Engineer: How does a binder cover exposed leucine, tryptophan and proline side chains while accommodating the charges around them? That is the problem at this site on a Streptomyces YrhB domain-containing protein.

The target sequence is: MIPESRARKIAEEFLAASRKAGEPELAIDWERGRVKSGVLVAPYNSVRFLQTRAPRDQLLDCWPILVDMSTGRARFGLLEERDFWR

The starting 93-residue minibinder is: MKRISDVLSDREKEMIIEMLDIRIEYIETNGGDDPPGREDLEYLKEYKKRLERLIKEDAEYKELLNMLLRIAAELGLKFSRNFKEILEKLKSQ

A model of the two together, with the target as the first chain:
Amino acid sequence: MIPESRARKIAEEFLAASRKAGEPELAIDWERGRVKSGVLVAPYNSVRFLQTRAPRDQLLDCWPILVDMSTGRARFGLLEERDFWR
Amino acid sequence: MKRISDVLSDREKEMIIEMLDIRIEYIETNGGDDPPGREDLEYLKEYKKRLERLIKEDAEYKELLNMLLRIAAELGLKFSRNFKEILEKLKSQ
Repeated sequence: MIPESRARKIAEEFLAASRKAGEPELAIDWERGRVKSGVLVAPYNSVRFLQTRAPRDQLLDCWPILVDMSTGRARFGLLEERDFWR
Repeated sequence: MKRISDVLSDREKEMIIEMLDIRIEYIETNGGDDPPGREDLEYLKEYKKRLERLIKEDAEYKELLNMLLRIAAELGLKFSRNFKEILEKLKSQ
């Protein structure tokens, strides 16, 4: 198992690498990050939303980054996995 | 005359409803006594019912697109990559 600090770095690198042109600036919401069943669950949203917490600033289609702590592999969660990562 | 199911997968239909649920749940959990947030909540719940009805009845896809555009304009919906693909799919029919 990799340590949580390394898993957090992996999640940040994954989000940065996945960013697409035209998207607002994104960041991981570490206040809501957690480890569950050997997976780091790293929710993310716009920097604007993380600063304001206003409902209308929230991006409504950001499924969290999941880092498998046994392999270090990162991916976006799927909607159907919601029971796990909500 | 394409129907919603001719254009969108079951997963894409679920994503449409989930986006409203995300904001509804956020306001219910974090909105407190904020009147503008509470006003949006009432509209969100009504639009959710209308979207669910359109999907259940497998309405013409343009009815869904028009309602989504109206909701986005009235309630300031914000998205990144996942929902934009759904909108572009609907617009390109």

Analyst: All structures and binding effects here come from computer modelling, not measurement. Each mutant is compared with the template, the best design so far.

Engineer: In the binder's first helix, M19 rests against target L60. What does M19Q do?

Analyst: Predicted binding is much weaker. Glutamine only grazes target L60, D61 and W63, and its polar amide is probably a poor partner for the leucine.

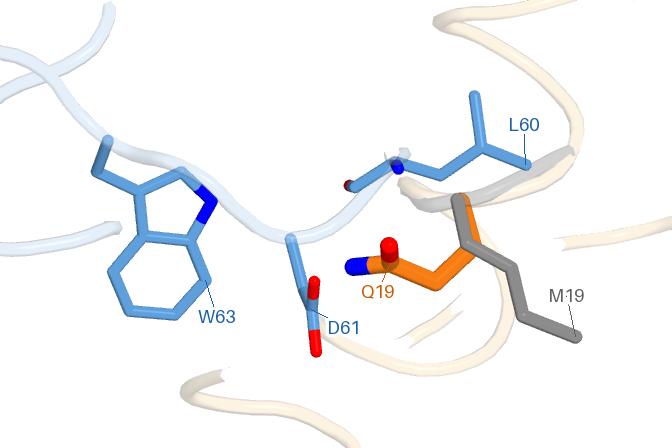
M19Q is shown near target L60, D61 and W63, with the old side chain gray, the new one orange and target residues blue. Throughout, dashed lines are the polar contacts of just the one model drawn; a bond that most other predictions lack is treated as absent in the text.

Engineer: And E14N, where the same helix just brushes target L79?

Analyst: The mutation is predicted to be tolerated, without benefit, and is not kept. Asparagine has equally little contact with L79, which suggests a peripheral position.

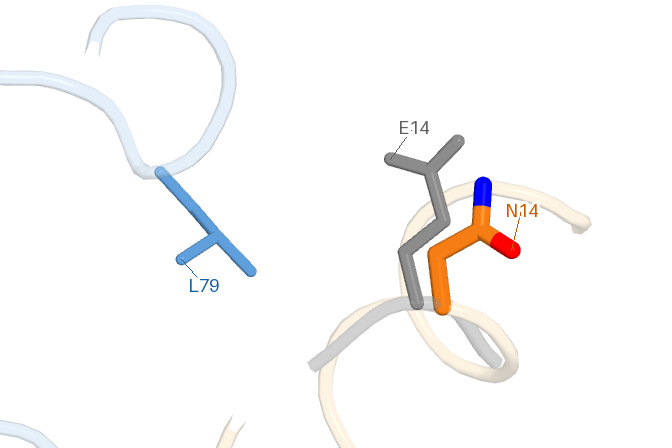
E14N is shown beside target L79.

Engineer: Farther along, binder I27 lies against target P55. How does I27Y fare?

Analyst: It is strongly disfavored by the calculation. Tyrosine still meets P55, but binder R23 and Y26 lose their packing against target R56 and R53, respectively. The larger ring may displace its neighbors.

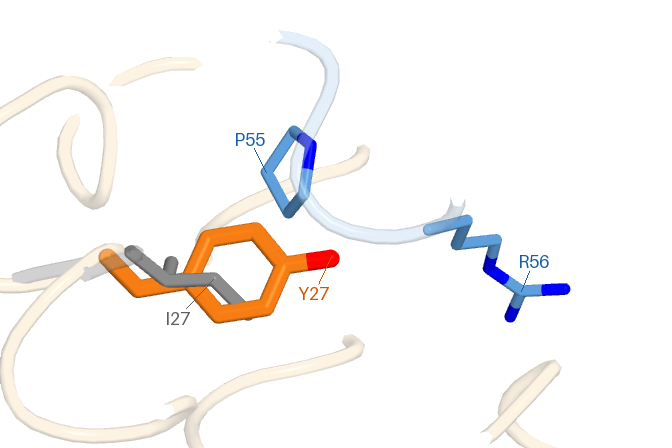
I27Y is shown with target P55 and R56.

Engineer: F79, in a binder loop, touches target L60 and D61. What about F79K?

Analyst: The modelled interaction gets far weaker. Lysine gives up both contacts and merely skims target L59. A flexible, charged chain apparently cannot replace the ring's nonpolar surface.

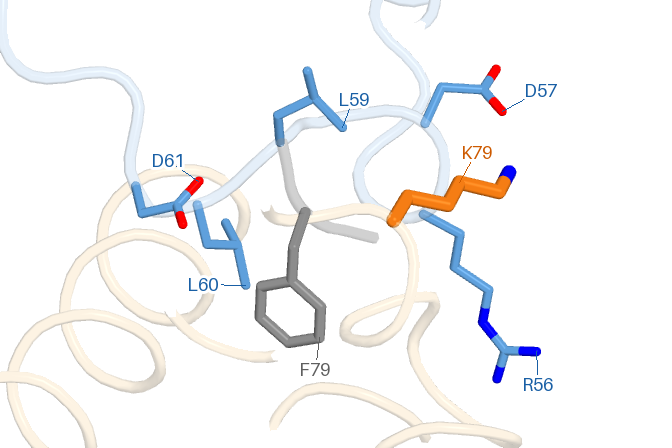
F79K is shown near target L59, L60 and D61.

Engineer: E42K reverses a charge in the binder's second helix, at a residue with no lasting target contact. Does it matter?

Analyst: Predicted binding is essentially unchanged, so the template stays. Lysine finds no steady partner either, which probably explains the indifference.

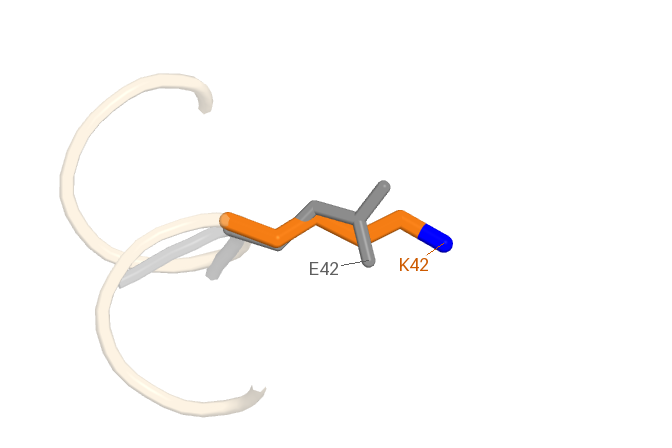
E42K is shown with no target residue close enough to draw.

Engineer: On the first helix, Y26 contacts target F49, R53 and P55 and hydrogen-bonds to the R53 backbone. What follows from Y26N?

Analyst: It is expected to reduce affinity. Asparagine retains F49 and P55 and adds packing and a hydrogen bond with target Q58, but loses R53. Tyrosine's reach seems worth more than the new bond.

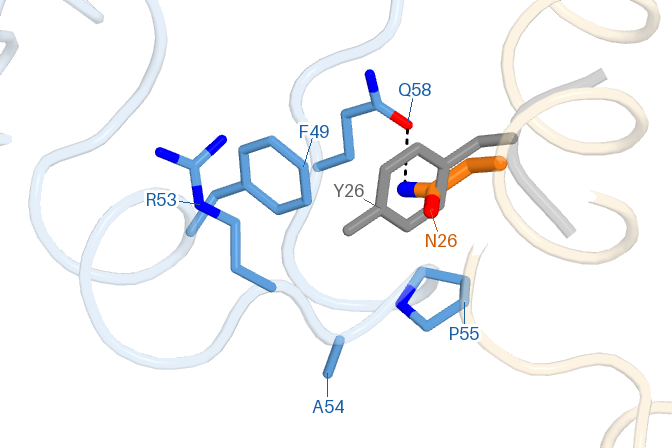
Y26N is shown among target F49, R53, P55 and Q58.

Engineer: Back at binder M19, against target L60, what does M19F give?

Analyst: The calculation heavily disfavors it. Phenylalanine touches target L60, D61 and W63, yet contacts elsewhere disappear, including the salt bridge from binder E18 to target R86. The rigid ring may be too bulky for the helix to settle.

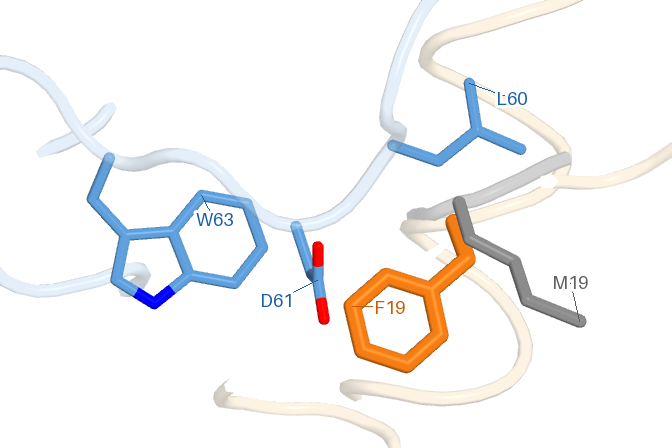
M19F is shown with target L60, D61 and W63.

Engineer: One helical turn away, binder I22 sits against target L60 and W63. How about I22V?

Analyst: Predicted binding is stronger, and this mutant becomes the template. Valine keeps L60 and releases W63, while binder Y26 gains contact with target Q58. Removing one carbon may let the helix seat more comfortably.

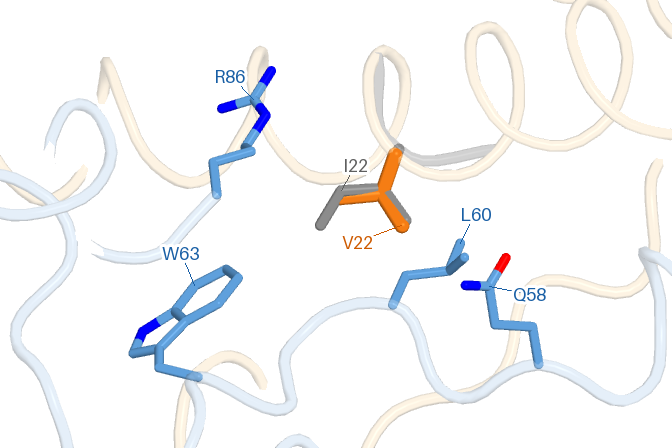
I22V is shown near target Q58, L60, W63 and R86.

Engineer: On that template, what happens when M19V replaces the methionine touching target L60?

Analyst: The mutation is expected to enhance affinity and is carried forward with I22V. Valine contacts both L60 and D61 of the target. Considering glutamine and phenylalanine too, the position seems to suit a compact hydrophobic group.

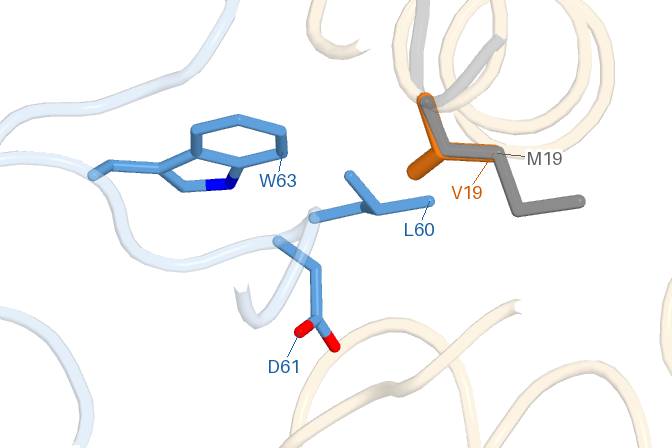
M19V is shown with target L60, D61 and W63.

Engineer: T29, late in the first helix, has no persistent target partner. What does T29E change?

Analyst: The modelled interaction stays about as strong, and threonine is retained. Glutamate forms a salt bridge with target R32, but the pairing may only repay the cost of taking both charges partly out of water.

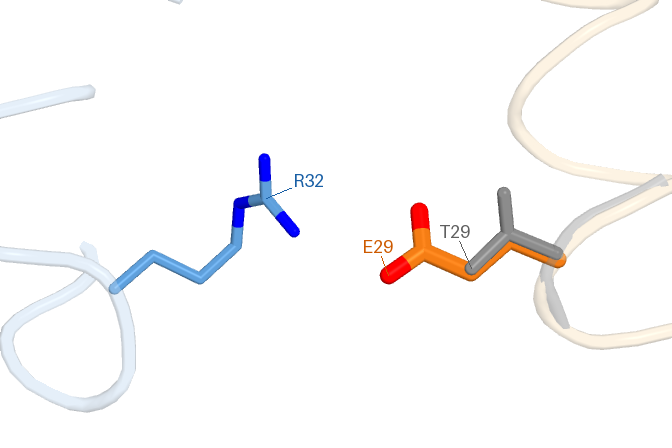
T29E is shown beside target R32.

Engineer: Binder Y26 now touches target F49, R53, P55 and Q58, still bonding to the R53 backbone. And Y26E?

Analyst: That is predicted to be severely damaging. No reliable binding arrangement emerges, so new contacts cannot be described. As with asparagine, losing the broad ring is a plausible cause, perhaps compounded by the charge.

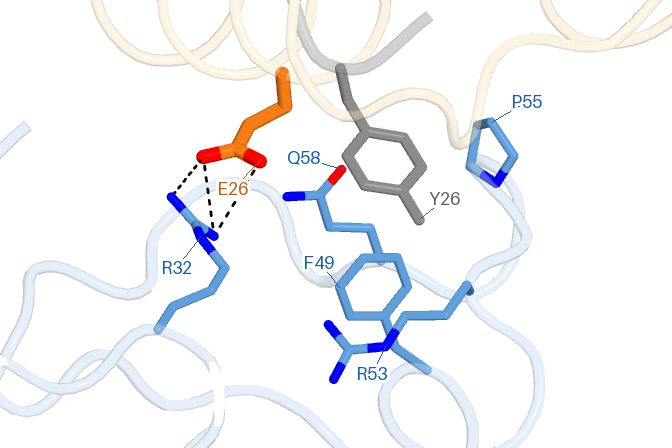
Y26E is shown with target F49, R53, P55 and Q58.

Engineer: V22I restores isoleucine where the binder's valine meets target L60. How does it do alongside V19?

Analyst: Predicted binding is weaker, so valine stays. Isoleucine touches target W63 instead of L60, and binder E18 loses its contacts with target W63 and R86. Although other contacts form, the extra carbon again appears to disturb the fit.

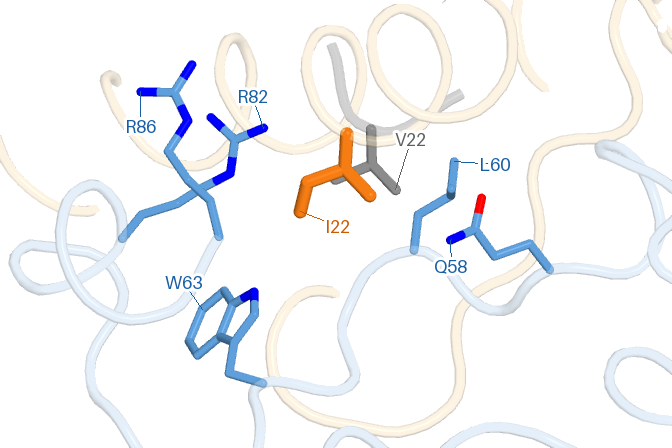
V22I is shown near target L60, W63, R82 and R86.

Engineer: Binder V19 lies against target L60 and D61. What is the effect of V19G?

Analyst: It is expected to reduce affinity sharply. Glycine scarcely reaches L60. Removing the side chain probably leaves a gap and may also loosen the helix, so smaller helps only up to a point.

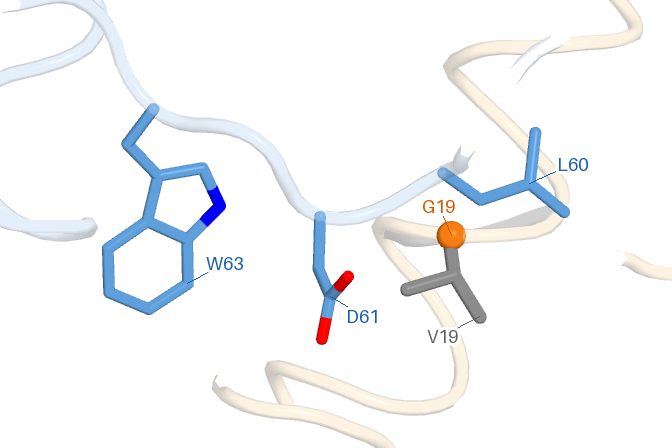
V19G is shown with target L60, D61 and W63.

Engineer: In the third helix, binder E74 hydrogen-bonds through its backbone to target R56. What about E74Q?

Analyst: The calculation has no real preference, and the template stands. Glutamine makes the same bond, presumably because that interaction does not need a charged side chain.

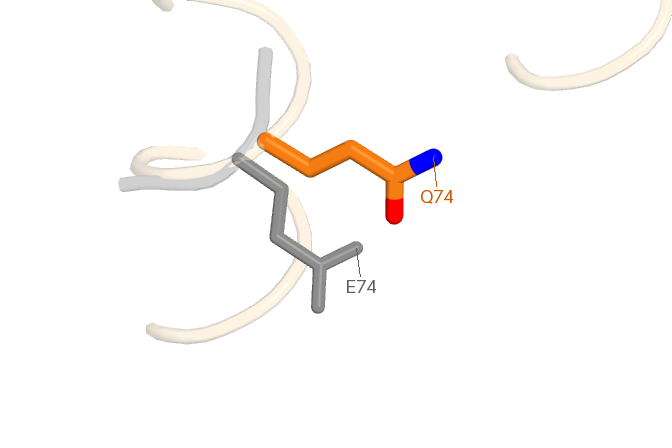
E74Q is shown without any target residue drawn.

Engineer: R23, in the first helix, touches target R56 and L60 and hydrogen-bonds to the target's P55 backbone. It also puts its positive charge near that of R56. How does R23M fare?

Analyst: It is strongly disfavored by the calculation, and the model cannot place this mutant with confidence. Methionine removes the repulsion but cannot supply that side-chain hydrogen bond. Arginine's interactions may outweigh the charge penalty, though no contacts are available to confirm this.

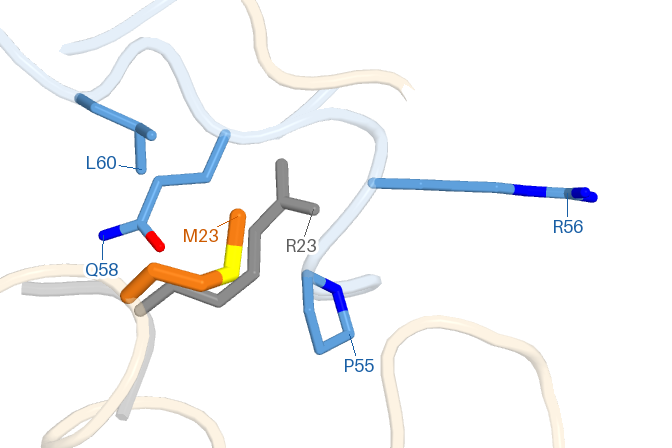
R23M is shown among target P55, R56, Q58 and L60.

Engineer: F83, in the fourth helix, leans on target D61 and bonds to it through the binder backbone. What does F83M do?

Analyst: The modelled interaction gets stronger, and the mutation joins the template. Methionine preserves both D61 interactions, and binder S80 gains a hydrogen bond to target E23. Others vanish, including binder R23's bond to target P55, so the contacts do not clearly explain the gain. A flexible side chain may fit more easily.

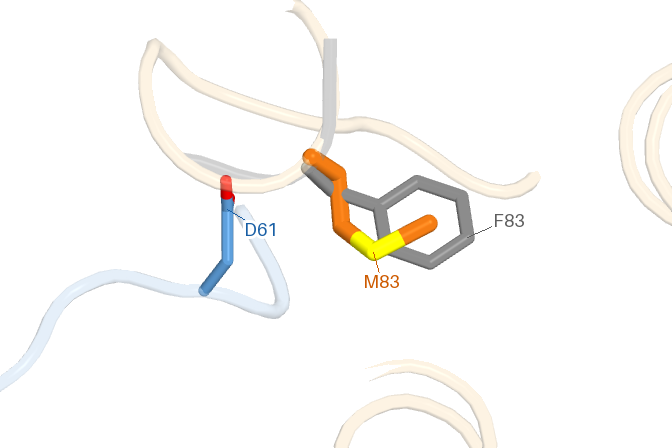
F83M is shown beside target D61.

Engineer: Which design comes out best overall?

Analyst: The one carrying M19V, I22V and F83M, whose predicted binding is far stronger than the starting design's.

Its sequence is: MKRISDVLSDREKEMIIEVLDVRIEYIETNGGDDPPGREDLEYLKEYKKRLERLIKEDAEYKELLNMLLRIAAELGLKFSRNMKEILEKLKSQ

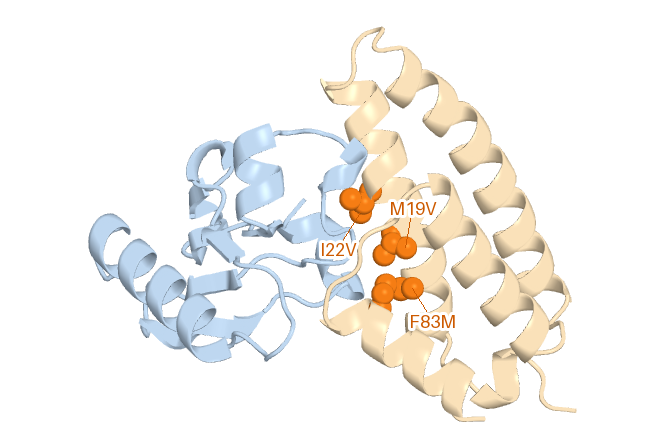
The final complex is shown with the target pale blue, the binder pale orange and side chains that differ from the start as orange spheres.

Engineer: So what does this target want from a binder?

Analyst: The predictions favor closely fitted hydrophobic cover for target L60, from valines at binder positions 19 and 22 and phenylalanine at 79. Around target P55 and R56, they favor keeping the binder's long, basic R23, aromatic Y26 and aliphatic I27. At 83, beside target D61, methionine is preferred to phenylalanine.

The modelled interface also uses binder backbone hydrogen bonds to target D61, binder M15 against target W63 and L79, and salt bridges from binder E18 to target R82 and R86, although no mutant isolates their contributions.

The calculations argue against glutamine, phenylalanine or glycine at binder position 19, extra bulk at 22 or 27, methionine at 23, and polar or charged replacements for the rings at 26 and 79. Altering charge at 14, 29, 42 or 74 brings no predicted gain, even when a new salt bridge forms.